Fitting a minibinder to an acidic face of a DUF3303 protein

A surface that mixes carboxylates with nonpolar side chains poses a double problem: a binder has to cover the greasy parts without stripping water from charges that it cannot pair. The site here, a mostly helical face of a DUF3303 domain-containing protein from Gammaproteobacteria, was of this kind.

The target sequence was: MKKYFVLAITMLFCNISQAAVYMIDFKCDQDAYKVFASMTLDELDGQFLEGSSKLARYHDLTTGSGIVLVEAVDPTLVIEFANGWSEVCESLIVPVVDDKEAMEILTR

The starting minibinder, 67 residues long, was: VEELIREFERELEEADDKLDLIRVFILAAPKVVNRLRREGYDPDEVRAVIRRLSRIMLRYLRRRFRR

The two are predicted to dock like this:
């Protein structure tokens, strides 16, 4: 049946396009935190673009810095997220892997 | 696109201070990105629109910080 063959090929392409994890190391000014504090949790969740999701966010409020772990199918989704805050925050985006992937890379 | 920009400008006009202007942009940007990507605009077109929104917001900020 041709339609099942086409469906199987489509599923394979979707599986090949896998999400990666990025760490955002950020440092923000006082204005950034005033804006952040004025937002609802739903508004904050809405900052993560379609095709991406927040795995974790932690703030160091003593220095105005912190980290976000983002899973995204396309690194531009992470860049666009960080760029939306660029007037009030500085950030560094680093691709990261979990223990399993790290071991696979190191033992190949 | 021009309709999105006019709507954004209306929100900026209603902002009371610097923080409101920044907040309007921060809330609008991801919504605009998602909408344009869903409508099939390529990444360069999306970035161009976001840059335009940023420049508009910065123009309003300069008006609030007169020298």
């Amino acid at each position: 049946m041709k339609k099942y063959f086409v469906l199987a090929i489509t599923m394979l392409f979707c599986n090949i396009s896998q999400a990666a994890v990025y760490m955002i190391d950020f440092k923000c000014d006082q204005d950034a935190y005033k804006v952040f504090a004025s937002m609802t949790l739903d508004e904050l969740d809405g900052q993560f673009l379609e095709g991406s999701s927040k795995l974790a966010r932690y703030h160091d409020l003593t220095t105005g810095s912190g980290i976000v772990l983002v899973e995204a199918v396309d690194p531009t989704l992470v860049i666009e997220f960080a760029n939306g805050w660029s007037e009030v925050c500085e950030s560094l985006i680093v691709p990261v892997v979990d223990d399993k992937e790290a071991m696979e890379i190191l033992t190949r | 696109v021009e309709e999105l920009i006019r709507e954004f400008e209306r929100e900026l006009e209603e902002a009371d201070d610097k923080l409101d202007l920044i907040r309007v942009f921060i809330l609008a940007a991801p919504k605009v990105v998602n909408r344009l990507r869903r409508e099939g605009y390529d990444p360069d077109e999306v970035r161009a629109v976001i840059r335009r929104l940023s420049r508009i917001m910065l123009r309003y900020l300069r008006r609030r910080f007169r020298r």

All structures and binding effects described here were predicted by computer, and none was measured at the bench.

The binder initially met the target mainly through its second helix, with a smaller contribution from its third. Each step made two substitutions in the working design, the best sequence up to that point, so each outcome belonged to a pair.

The first step, L19V/L58R, was predicted to strengthen binding. On the second helix, Val19 kept the leucine's contacts with the target's Asp31 and Lys34 and added Val35. On the third, Leu58 had merely rested against the target's Glu87, whereas Arg58 formed a salt bridge with it. A cation suits a carboxylate better than a hydrocarbon does, though either substitution could have supplied the gain. Both were carried forward.

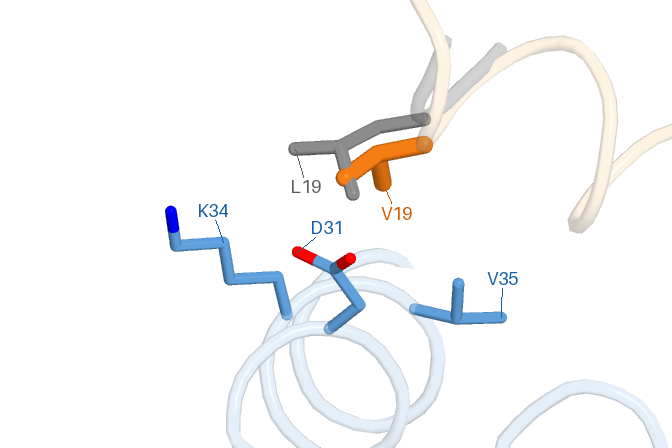
L19V is shown with the old side chain in gray, the new one in orange, and the target's Asp31, Lys34 and Val35 in blue. Here and below, any dashes link polar atoms that lie close in one sampled model; the text counts only contacts that most of the models share.

With I26L/N34H, both on the second helix, the design was predicted to bind more weakly. Leu26 still lay against the target's Met39 and Trp85 but lacked the isoleucine's backbone hydrogen bond to Gln47. Asn34 had touched the target's Leu49 and Glu50 and hydrogen-bonded to the latter's backbone, while His34 found no lasting partner. The binder also shifted, breaking the salt bridge between its Arg23 and the target's Glu43. The pair was dropped.

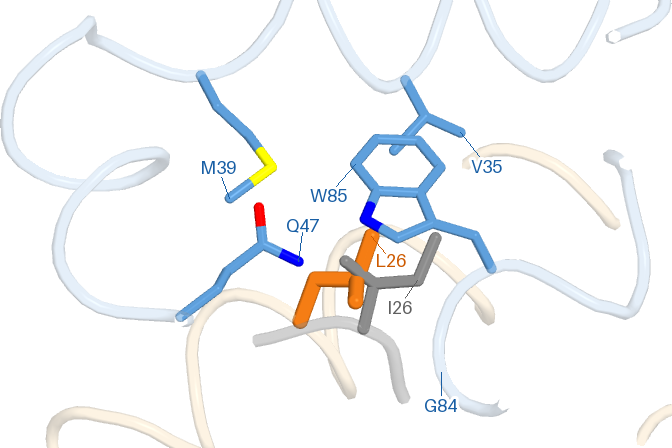
I26L is shown among the target's Val35, Met39, Gln47, Gly84 and Trp85.

F25I/N34D was predicted to bind far worse and was discarded. The binder's Phe25 had covered the target's Gly84, but the variant could not be placed reliably, leaving its contacts unknown. Losing the flat ring may have mattered, as may putting a negative charge beside the target's Glu50.

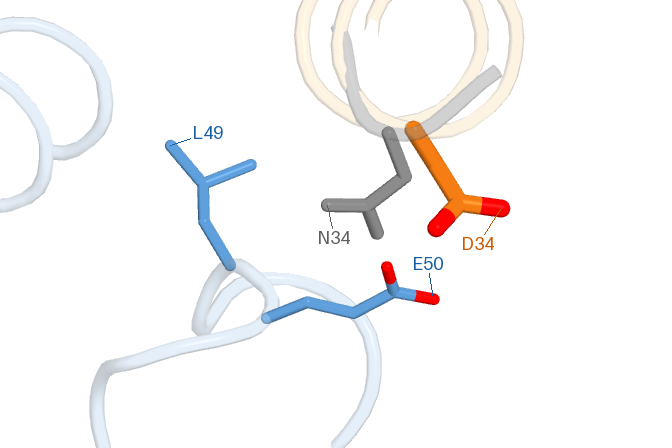
N34D appears near the target's Leu49 and Glu50, with the variant laid onto the earlier design's pose.

Next came I26N/N34D, which was expected to be a much weaker binder and was also rejected. No dependable arrangement of the complex emerged. Besides introducing the same acid, it put a polar amide where the binder's Ile26 had met the target's Met39 and Trp85, probably poor surroundings for a group that needs hydrogen bonds.

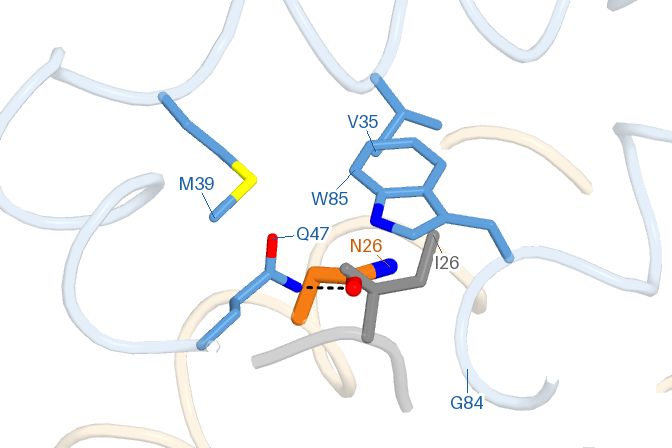
I26N is drawn with target residues including Met39, Gln47 and Trp85.

V19I/L61I was predicted to leave binding about the same, and the working design stood. Ile19 touched the target's Asp31, Lys34 and Val35 just as valine had. On the third helix, Ile61 gave up the leucine's contact with the target's Glu87. Both positions seemed tolerant of these modest aliphatic exchanges, unless their effects cancelled.

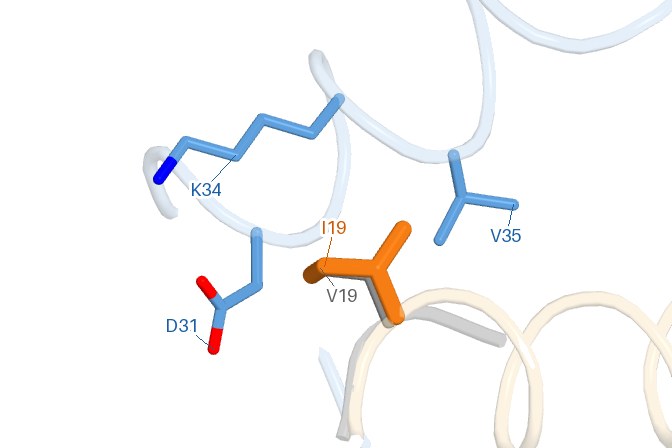
V19I is shown beside the target's Asp31, Lys34 and Val35.

The step L27M/V46M was predicted to weaken binding and was not kept. Met27, on the second helix, lay against the target's Glu43 as leucine had. On the third, Val46 had grazed the target's Glu80, while Met46 made no consistent contact, and elsewhere the binder's Arg38 stopped packing against the target's Glu50. These small differences did not clearly explain the result.

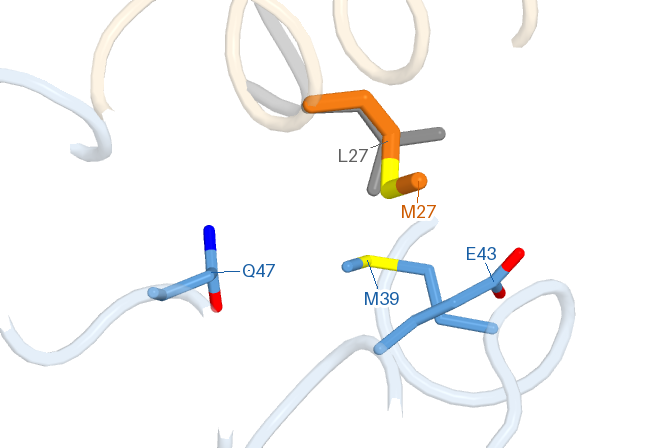
L27M is drawn with the target's Met39, Glu43 and Gln47.

For L27K/N34Q, predicted binding was essentially unchanged. Lys27 touched the target's Met39 as well as Glu43, though without a salt bridge, and Gln34 lost the asparagine's contacts. The binder shifted, its Arg23 trading the target's Val35 and Glu43 for Met39 and its Ile26 reaching the target's Leu44. New contacts may have offset those lost, so Asn34 was not indispensable in every setting. Neither substitution was adopted.

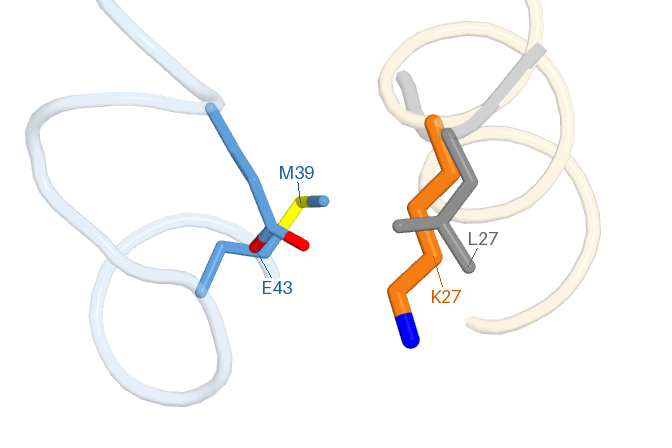
L27K appears by the target's Met39 and Glu43, with the old binder laid onto the new pose.

I26Y/M57R was predicted to bind much more weakly and was set aside. No trustworthy placement was found. Tyrosine may have been too bulky or too polar for the isoleucine's place against the target's Met39 and Trp85. However, the third helix's Met57, which had touched the target's Glu87, changed too, so the cause remained open.

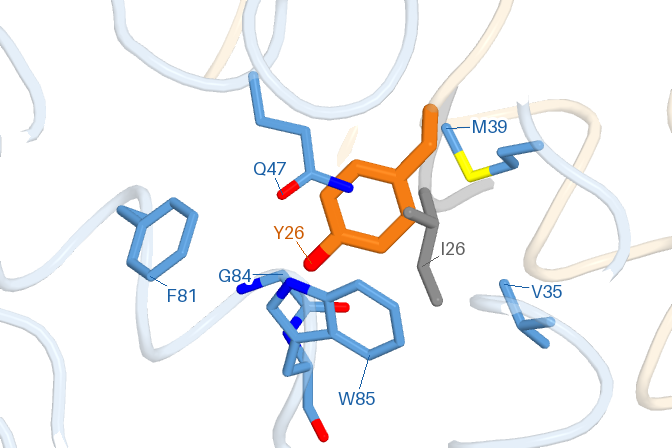
I26Y is shown with target residues including Met39, Phe81 and Trp85.

N34H/R58Y was expected to be a far weaker binder, again without a reliable complex, and went no further. Tyrosine could not reproduce the salt bridge from the binder's Arg58 to the target's Glu87, and histidine had already failed once to replace the contacts of the binder's Asn34. Removing two polar attachments together was a plausible cause.

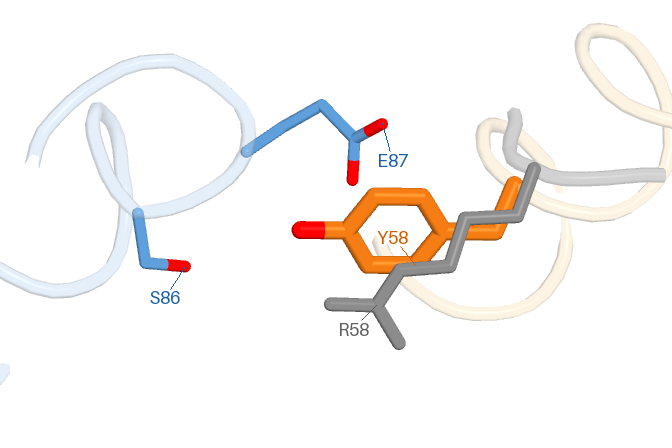
R58Y is drawn beside the target's Ser86 and Glu87.

With A29W/S54R, the design was predicted to bind more tightly. Neither small residue had made a lasting contact. Trp29, on the second helix, lay against the target's Asn83 and Gly84 and hydrogen-bonded to the backbone of Glu80, while the binder's Phe25 left that glycine. Having no side chain, glycine can let a broad ring approach a helix closely. Arg54, on the third helix, hydrogen-bonded to the target's Asn83 and Ser86 and formed a salt bridge with Glu87. Both substitutions joined the working design.

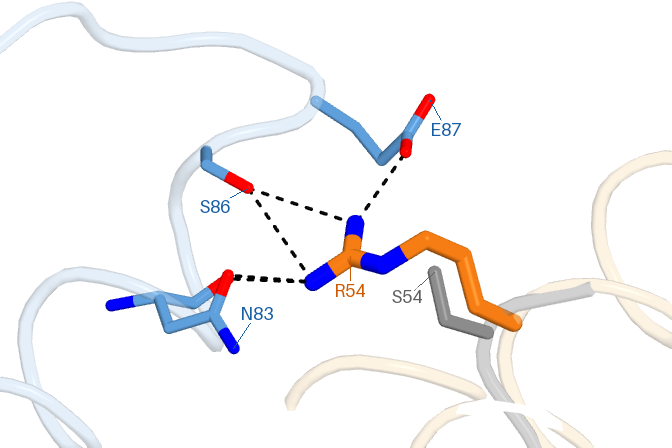
S54R is shown with the target's Asn83, Ser86 and Glu87.

W29R/R58L was predicted to weaken binding greatly and was rejected. Arg29 abandoned the tryptophan's contacts and hydrogen-bonded to the backbone of the target's Gln47 instead. Leu58 still touched the target's Glu87 but could not pair with its charge, and the binder's Arg23 lost its salt bridge to Glu43. An acidic surface apparently did not reward arginine regardless of position.

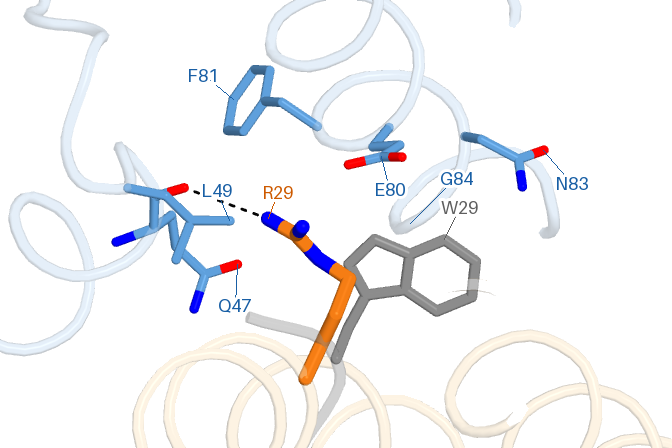
W29R is drawn with target residues including Gln47, Glu80, Asn83 and Gly84.

I22L/V33I, both on the second helix, was predicted to bind better and was carried forward. Ile22 had rested on the target's Val35 and Val88, whereas Leu22 only brushed these, along with Asp31 and Glu87. Ile33 kept the valine's contact with the target's Leu49. The binder's Ile26 now reached the target's Val35, while its Arg37 left the target's Leu77. A subtly improved nonpolar fit was possible, but the contacts gave no clear explanation.

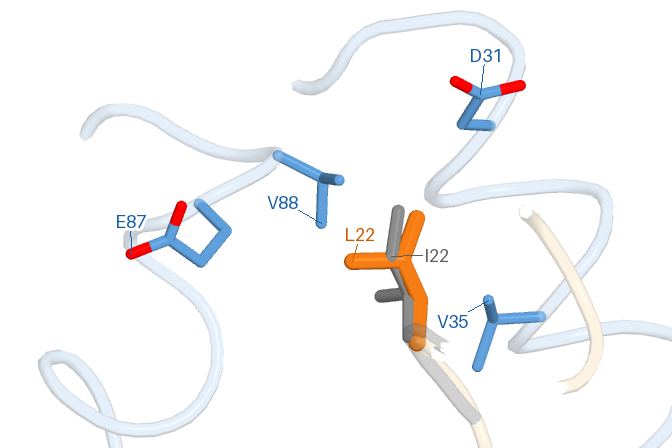
I22L is shown among the target's Asp31, Val35, Glu87 and Val88.

The step K18H/I50N made no appreciable difference to predicted binding and was not retained. On the second helix, His18 replaced the lysine's salt bridge to the target's Asp31 with a hydrogen bond and packing, perhaps a fair exchange. On the third, Asn50 lost the isoleucine's faint contact with the target's Glu80. The binder's Trp29 also gave up its hydrogen bond while gaining packing against the target's Leu49 and Glu80.

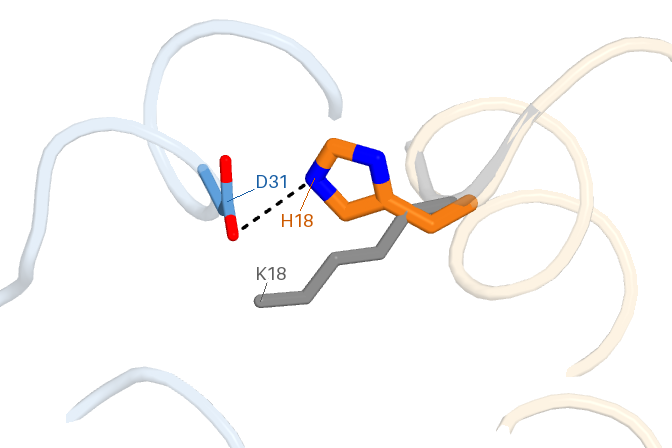
K18H is drawn next to the target's Asp31.

N34H/M57E was predicted to bind far more weakly and was dropped. His34 lost the asparagine's hold on the target's Leu49 and Glu50, and Glu57 lost the methionine's contact with the target's Glu87, plausibly through repulsion between the acids. The hydrogen bond of the binder's Trp29 and the salt bridge from its Arg38 to the target's Glu50 also disappeared.

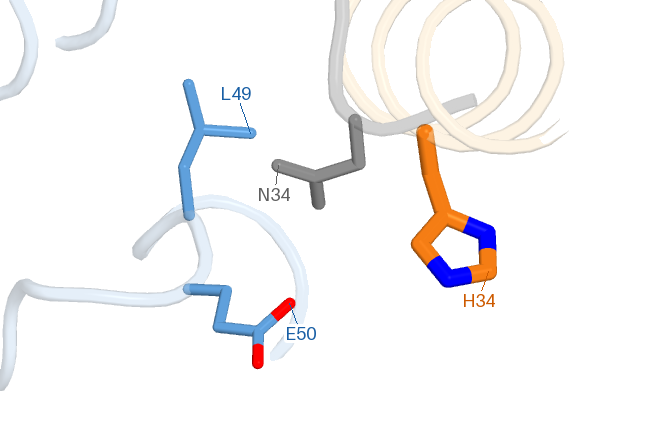
N34H is shown beside the target's Leu49 and Glu50.

I26W/W29K was expected to be a much weaker binder, so the working design stayed. Trp26 kept the isoleucine's partners and spread onto the target's Met39 and Gly84, while Lys29 turned from the tryptophan's patch to the target's Gln47. The binder shifted, and its Lys18 lost the salt bridge to the target's Asp31. Wider contact at one position did not mean a better interface overall.

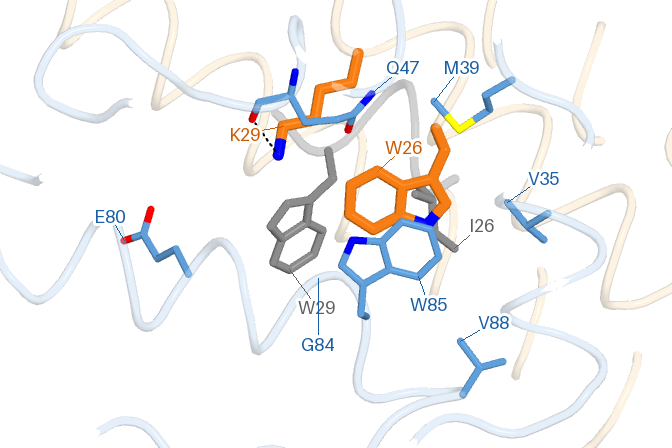
I26W/W29K is drawn with target residues including Met39, Gln47, Gly84 and Trp85.

W29V/N34D was predicted to bind worse and was discarded. Val29 only skimmed the target's Gly84, having neither the reach nor the hydrogen-bond donor of an indole. Asp34 preserved the asparagine's contacts, including its hydrogen bond, but brought a negative charge close to the target's Glu50. Lost packing and repulsion could each have contributed.

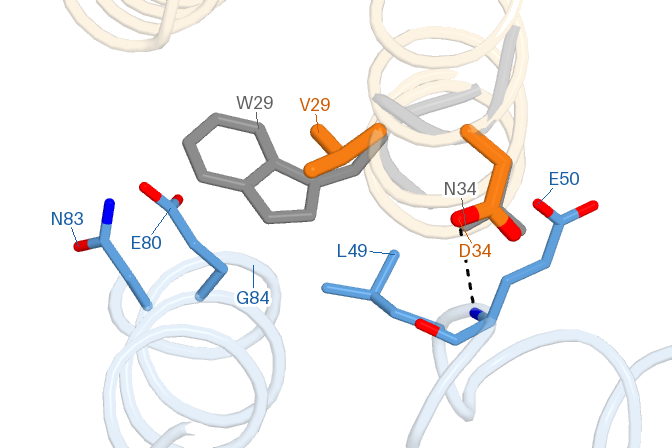
W29V/N34D is shown with the target's Leu49, Glu50, Glu80, Asn83 and Gly84.

L27I/I33V was predicted to weaken binding and was not adopted. Ile27 kept the leucine's contacts with the target's Met39 and Glu43, and Val33 still met the target's Leu49. The binder's Ile26, however, lost the contact with the target's Val35 that had appeared when Ile33 was introduced. This suggested that side-chain shape influenced how the helix sat, without establishing which substitution was responsible.

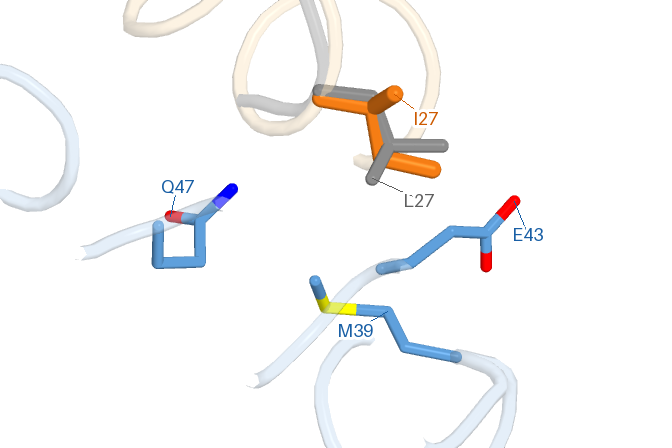
L27I is drawn near the target's Met39, Glu43 and Gln47.

The best design overall combined L19V/L58R, A29W/S54R and I22L/V33I. It had a confidently modelled interface and was predicted to bind far more tightly than the starting design.

Its sequence was: VEELIREFERELEEADDKVDLLRVFILAWPKVINRLRREGYDPDEVRAVIRRLRRIMRRYLRRRFRR

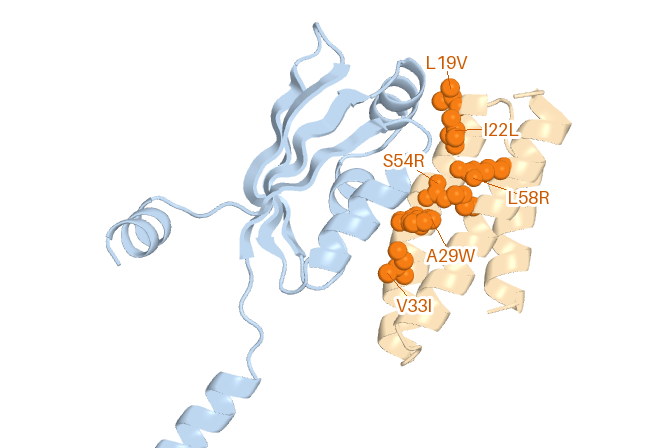
The whole final complex is shown with the target in pale blue, the binder in pale orange, and side chains that differ from the start as orange spheres.

Taken together, the predictions favored a binder whose second helix carried well-fitted nonpolar side chains: Ile26 against the target's Val35 and Trp85, Leu27 against Met39 and Glu43, Trp29 over Asn83 and Gly84, and Ile33 against Leu49. Around these they favored cations placed to reach the target's acids, with Arg23 at Glu43, Arg38 at Glu50, and Arg54 and Arg58 at Glu87, where the binder's Met57 also packed. The neutral amide of Asn34 suited the backbone of the target's Glu50. Binder position 19 accepted valine or isoleucine, and position 18 lysine or histidine.

The predictions disfavored pairs that replaced the binder's Ile26 or Trp29, removed Arg58, put histidine or aspartate at position 34, or put glutamate at position 57. Because substitutions always came in pairs, each of these preferences remained an inference.